User: The target is immunity protein 8 of a bacterial polymorphic toxin system.

Target sequence: MNAELKRVHSPDIYNLKSYHPECSDSFCFLLQAMIGPAGEDGEESFDIEICTPKWIESHLEINDVLIGVHYLIVREYSYQKIIHSIEKFLLGCSGASWGEVAKKVSKLGFWEFEAHKDVGP

Starting minibinder: GKKYEKVAKEIKKIEKKLIKALENFDELSEEEVEEVIEEAVDFLGDNRKFIEELKKKGKKGKELLEKYREEADYLRQLMRFLRRRLR

Folding the sequences together gives this model.
Amino acid sequence: MNAELKRVHSPDIYNLKSYHPECSDSFCFLLQAMIGPAGEDGEESFDIEICTPKWIESHLEINDVLIGVHYLIVREYSYQKIIHSIEKFLLGCSGASWGEVAKKVSKLGFWEFEAHKDVGP
Amino acid sequence: GKKYEKVAKEIKKIEKKLIKALENFDELSEEEVEEVIEEAVDFLGDNRKFIEELKKKGKKGKELLEKYREEADYLRQLMRFLRRRLR
Repeated sequence: MNAELKRVHSPDIYNLKSYHPECSDSFCFLLQAMIGPAGEDGEESFDIEICTPKWIESHLEINDVLIGVHYLIVREYSYQKIIHSIEKFLLGCSGASWGEVAKKVSKLGFWEFEAHKDVGP
Repeated sequence: GKKYEKVAKEIKKIEKKLIKALENFDELSEEEVEEVIEEAVDFLGDNRKFIEELKKKGKKGKELLEKYREEADYLRQLMRFLRRRLR
């Protein structure tokens, strides 16, 4: 069983394909990657922060600590590069069951069911 | 079918709880907000068996899956707004 990117959307960005950040090298937004079994209907949410190094530097005070989990770091906004990077990561996410695949995918993005009893370790 | 109607009613109930939590956020404790989010996550997780049943029903099942997908996305959006307010 292999992972497949089914669609992407964002609560922060109305249209990801037409998005032009106000600052080309400084932004951070949430991308919800809907990922499911390849060749089958079904999808689950994996949340990824799409972020630039300059944004992180400007929003990290001297005493702040950021636990950098589920960040996709980019130099500039490119819809195609973001999608390609996610899809490339998913090539390594295979297993005998969806639960096994989803656990591998969860290294990329926060899995909506990570804390759910029936899908945990 | 009738099972989908029951799920749709429960979706609206969960949706109302999430909206109420957003509206009353300053009056709720972190634990109270987290409980509403957890209820929504548990509901979505419990529906995975229902989704497998819909996959087996051909064209009608695919139509219901699409409608469910739209409703589930809205719940996810509301949960994100709540989580963002918490941190």

Every verdict on binding here, like every structure, comes from computation rather than measurement.

What does R to V at binder position 48 do?

Reply: It is predicted to be very harmful. From helix 2, the binder's R48 forms a salt bridge with the target's E44 and rests against its F113. With valine, the binder has no reliably modelled placement, probably because a short, uncharged side chain cannot supply arginine's reach or charge. R48 stays.

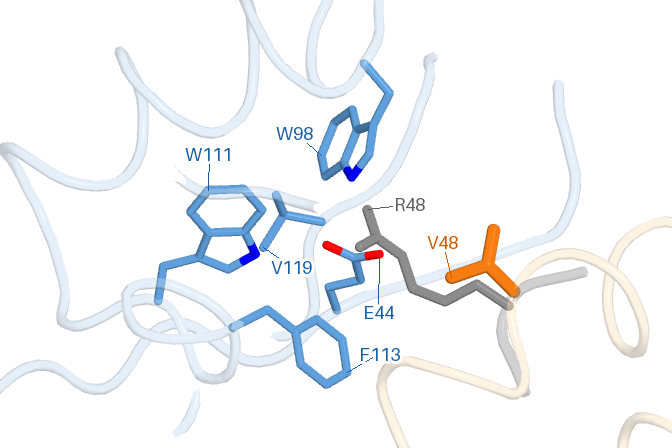
R to V at position 48, overlaid on the earlier pose near target E44 and F113, with the old side chain gray, the new one orange and target residues blue. The close-ups each come from a single predicted structure, whose polar contacts are dashed; the description keeps to bonds found in a majority of the models.

User: What about G to Y at position 45?

Reply: This replacement is predicted to be helpful. The helix 2 glycine only grazes target F113 and H116, whereas tyrosine lies against both and reaches D118 and V119. Its broad ring likely covers surface that glycine leaves bare. This mutant becomes the best design so far.

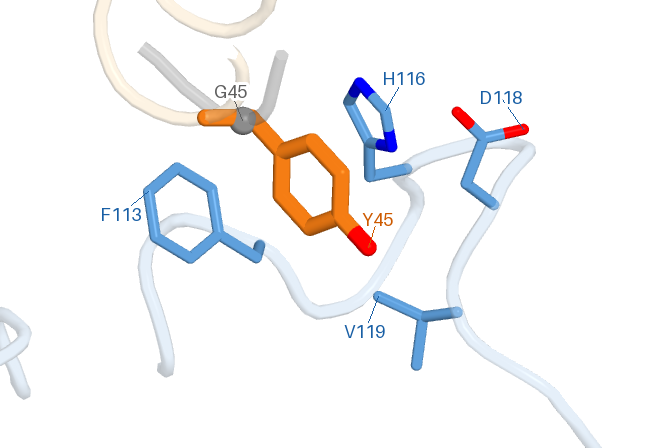
G to Y at position 45, beside target F113, H116, D118 and V119.

User: And R to K at position 69, together with D to R at position 73?

Reply: The pair is predicted to be harmless, with no real gain. In helix 3, K69 gives up the salt bridge to target E43, but also trades a like-charge approach to target R7 for a backbone hydrogen bond. R73 still touches target H9, but puts a positive charge beside R7 where D73 has a salt bridge. Binder K55 also switches its salt bridge from target D41 to E40. Gains and losses may cancel, and neither replacement is kept.

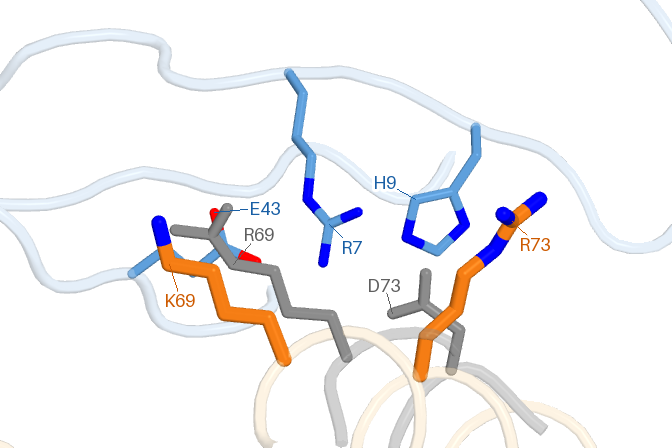
R to K at position 69 and D to R at position 73, with target R7, H9 and E43.

User: How does F to Y at position 81 fare?

Reply: It is predicted to make little difference. Either ring on helix 3 only brushes target P11, and the added hydroxyl finds no partner. The design keeps F81.

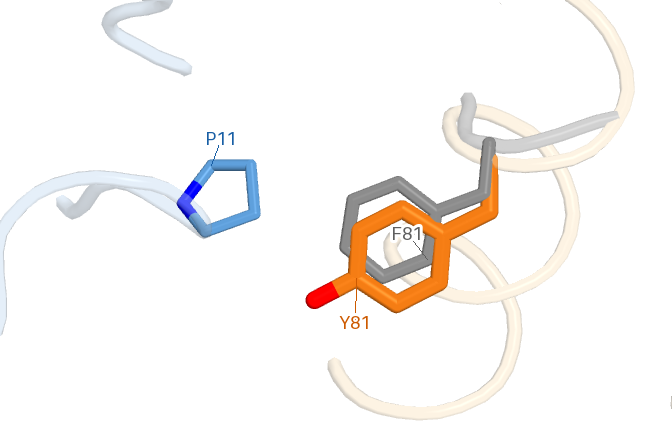
F to Y at position 81, next to target P11.

User: What happens with R to M at position 76?

Reply: The prediction is that it is severely harmful. R76, on helix 3, sits against target S45 and forms a salt bridge with E112, although it is also near the target's positive R7. The mutant has no dependable bound arrangement. Methionine is long and flexible but neutral, which suggests that the charge matters. R76 remains.

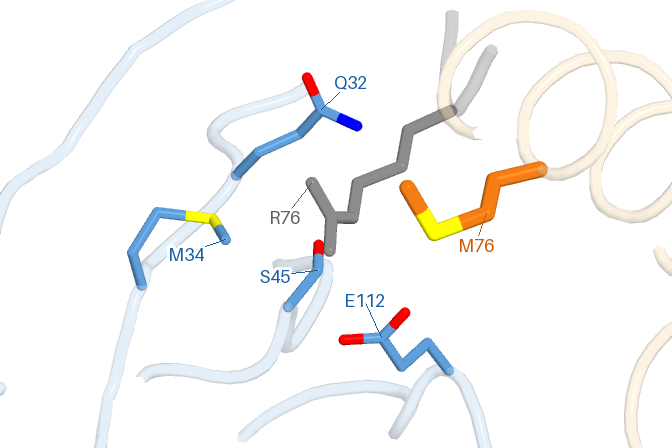
R to M at position 76, among target Q32, M34, S45 and E112.

User: How about R to E at position 69?

Reply: This reversal is predicted to be harmful. It removes a positive charge near target R7, but turns the salt bridge with target E43 into a meeting of two negative charges. That cost seems to outweigh the relief, so R69 is retained.

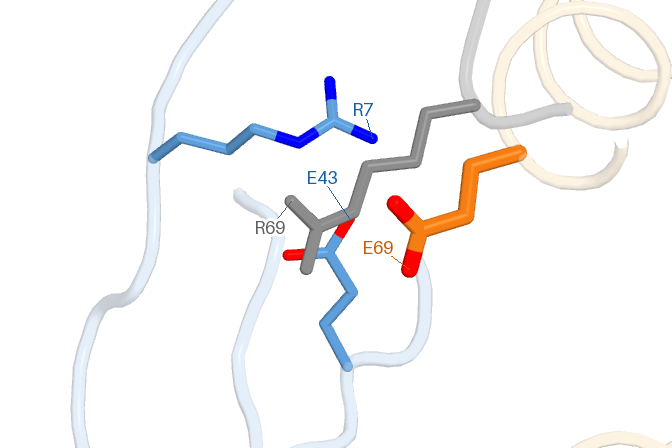
R to E at position 69, near target R7 and E43.

User: What does R to G at position 76 give?

Reply: A mutant in which the change is predicted to be very harmful. Glycine has no side chain to reach target S45 or E112, and the binder's placement becomes uncertain. It may also loosen helix 3. The replacement is dropped.

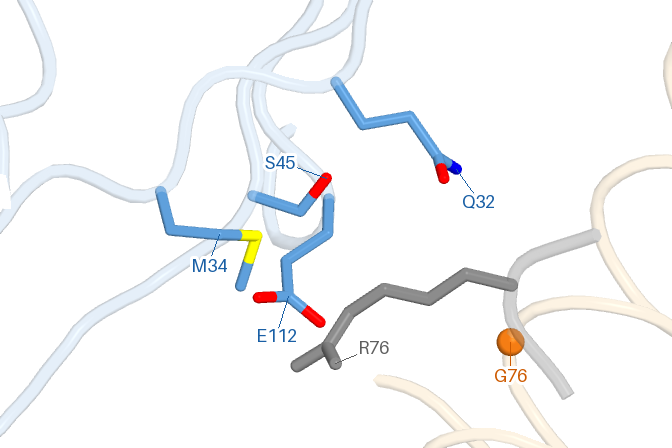
R to G at position 76, with target Q32, M34, S45 and E112.

User: And R to N at position 76?

Reply: That too is predicted to be strongly harmful, and no convincing complex emerges. Asparagine can form hydrogen bonds but is short and neutral, so polarity alone apparently cannot replace the salt bridge to target E112. Arginine stays.

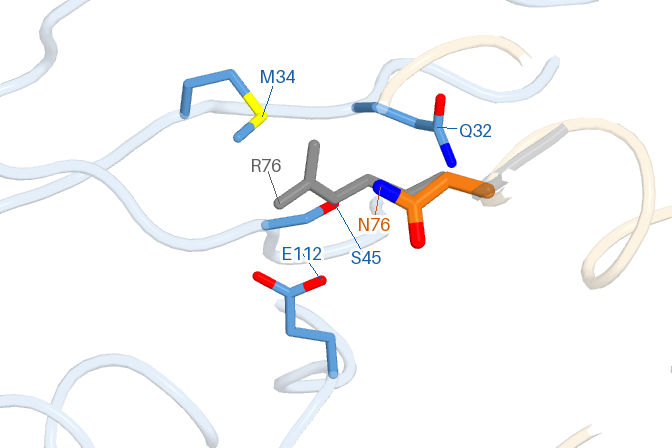
R to N at position 76, overlaid on the earlier pose beside target Q32, M34, S45 and E112.

User: What about R to Y at position 76?

Reply: Tyrosine is predicted to be highly harmful here, again leaving it unclear how the binder sits. A bulky, rigid ring seems a poor substitute for a flexible chain that passes target S45 and delivers a charge to E112. The best design so far is unchanged.

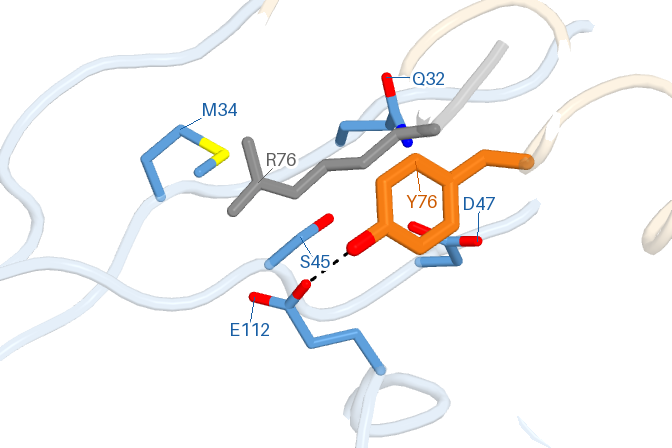
R to Y at position 76, among target Q32, M34, S45, D47 and E112.

User: How does Y to R at position 45 compare?

Reply: It is predicted to be harmful. Arginine still lies against target F113 and H116, and adds hydrogen bonds to H116 and the backbone of F113, but it loses tyrosine's contacts with D118 and V119. Broad aromatic packing appears to be worth more here than the extra hydrogen bonds. Y45 is kept.

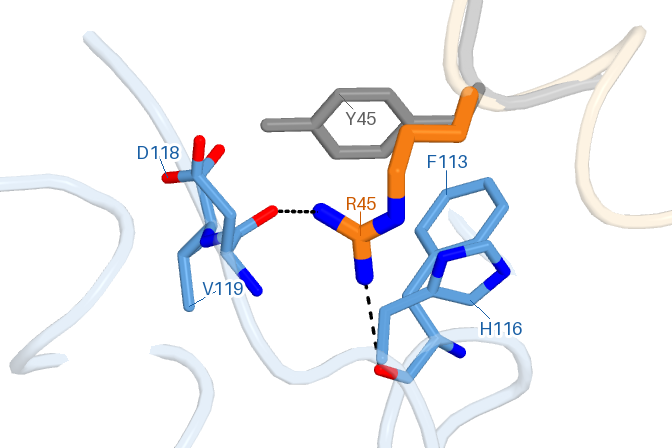
Y to R at position 45, beside target F113, H116, D118 and V119.

User: What is the effect of L to Y at position 44?

Reply: The effect is predicted to be very harmful. L44, on helix 2, nestles against target F113, while the mutant cannot be placed on the target with any confidence. The larger ring may not fit the space that leucine occupies, and L44 stays.

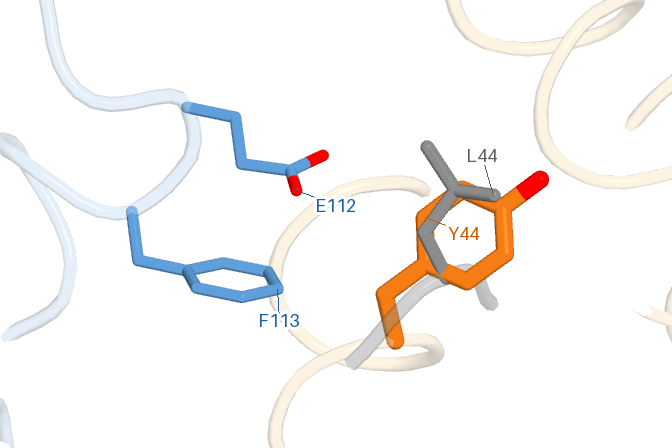
L to Y at position 44, near target E112 and F113.

User: And R to Y at position 80?

Reply: This one is predicted to be helpful. On helix 3, R80 touches target L30 and forms a salt bridge with E49. Tyrosine gives up that bridge but rests on both L30 and the target's P11, nonpolar residues that plausibly suit a ring. The best design so far now carries Y45 and Y80.

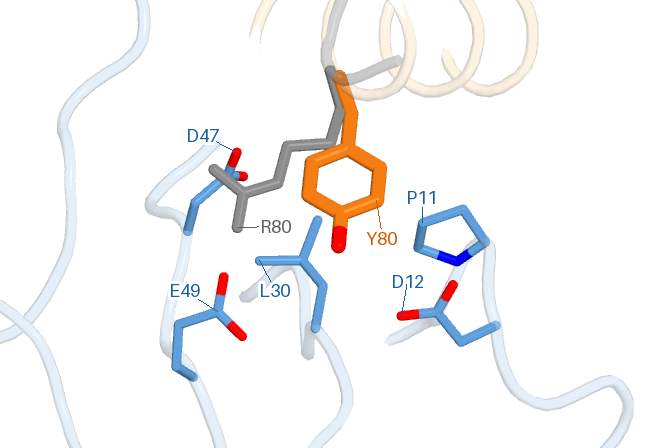
R to Y at position 80, with target P11, D12, L30, D47 and E49.

User: With Y80 present, what does R to G at position 76 do?

Reply: It is still predicted to be severely harmful. The contacts with target S45 and E112 disappear, and glycine merely skims target Q32. Binder D73 also loses a hydrogen bond to target H9, while Y80 leaves target P11 and hydrogen-bonds to E49. R76 may therefore help position much of helix 3, and it is retained.

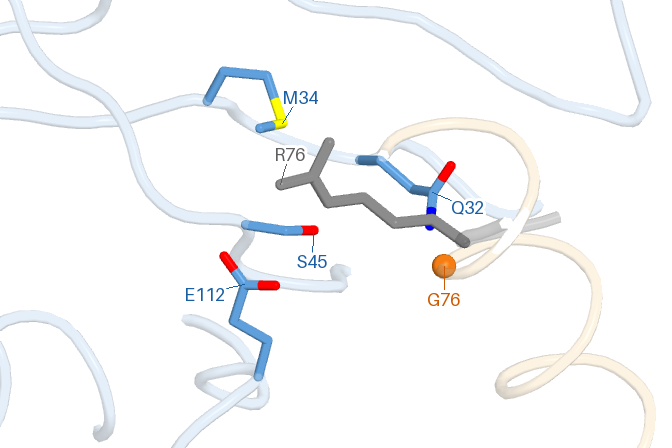
R to G at position 76, near target Q32, M34, S45 and E112.

User: What about K to R at position 55?

Reply: The swap is predicted to be harmless but no improvement. Either side chain forms a salt bridge from helix 2 to target D41, and arginine's extra packing there seems to add little to the shared charge. K55 remains.

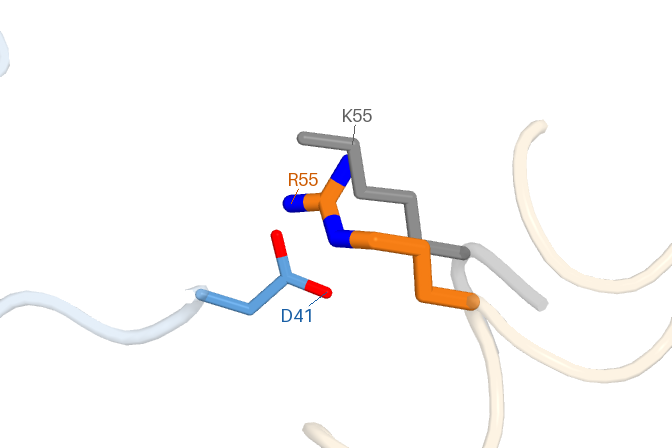
K to R at position 55, next to target D41.

User: How do E to V at position 52 and L to Y at position 65 fare together?

Reply: Together they are predicted to be helpful. E52, on helix 2, touches target G42 and hydrogen-bonds to its backbone, but brings a negative charge close to target D41. Valine instead leans on D41 without that repulsion. On helix 3, L65 has no steady target contact and Y65 only just reaches target E43, while binder R69 loses its packing and salt bridge with E43. Relief of repulsion could explain the gain, but neither replacement can be credited alone. Both join the best design so far.

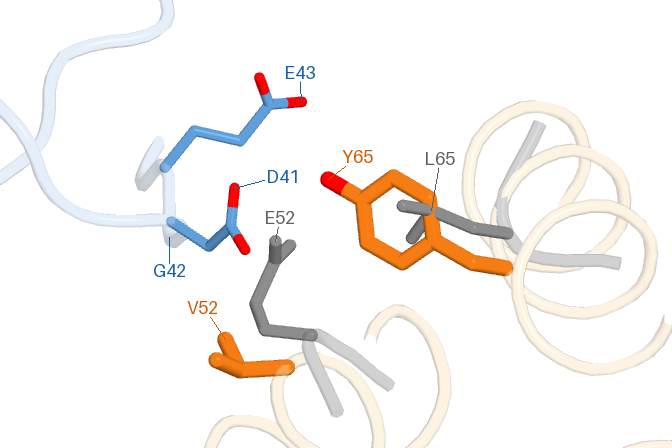
E to V at position 52 and L to Y at position 65, with target D41, G42 and E43.

User: And V to R at position 52 with Y to M at position 80?

Reply: This combination is predicted to be harmful. R52 keeps valine's contact with target D41 and adds G42. M80 holds on to target L30, but loses tyrosine's packing on P11 and the hydrogen bond it now makes to D12. Those losses are a plausible cause, though the two replacements cannot be separated. Neither is carried forward.

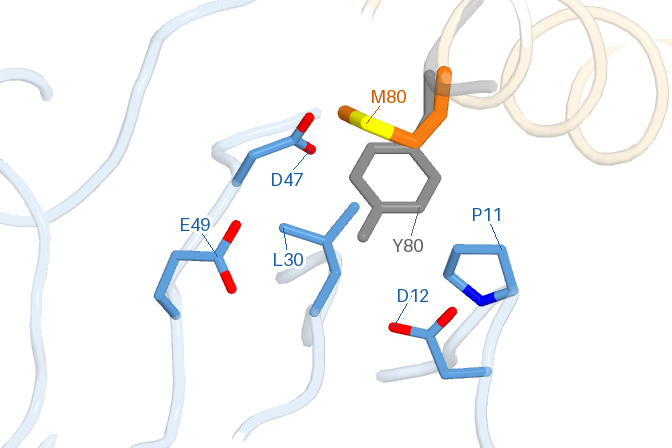
Y to M at position 80, beside target P11, D12, L30, D47 and E49.

User: Which design ranks highest overall?

Reply: The one with Y45, V52, Y65 and Y80, which is predicted to bind far better than the start.

Its sequence: GKKYEKVAKEIKKIEKKLIKALENFDELSEEEVEEVIEEAVDFLYDNRKFIVELKKKGKKGKELYEKYREEADYLRQLMYFLRRRLR

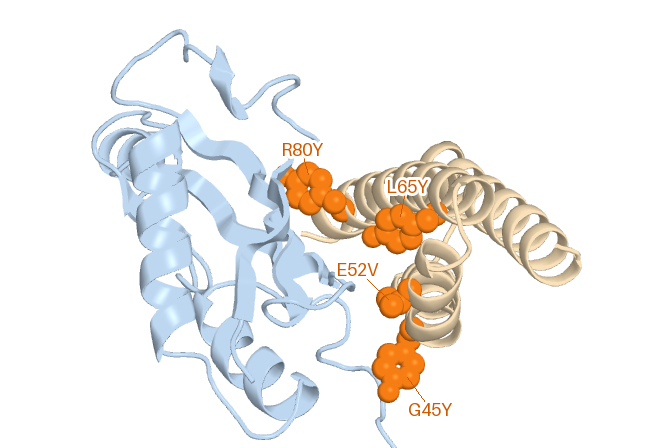
The whole final complex, with the target pale blue, the binder pale orange and side chains that differ from the start as orange spheres.

User: What does this target want from a binder?

Reply: The predictions favor two helices that combine nonpolar packing with well-placed charges. On helix 2, V41, L44 and Y45 gather around target F113, with tyrosine preferred over glycine or arginine at position 45, and D42 hydrogen-bonds to target H116. Arginine is strongly favored over valine at position 48. Near target D41, lysine or arginine serves at position 55, and neutral V52 is favored in combination with Y65.

On helix 3, the clearest preference is for R76, which pairs with target E112. Y80 is favored against target P11 and L30. Binder D73 and R84 form modelled salt bridges with target R7 and D12 respectively, though no mutant isolates their value.

The predictions argue against methionine, glycine, asparagine or tyrosine at position 76, a bulky tyrosine at position 44, and a negative charge at position 69 beside target E43.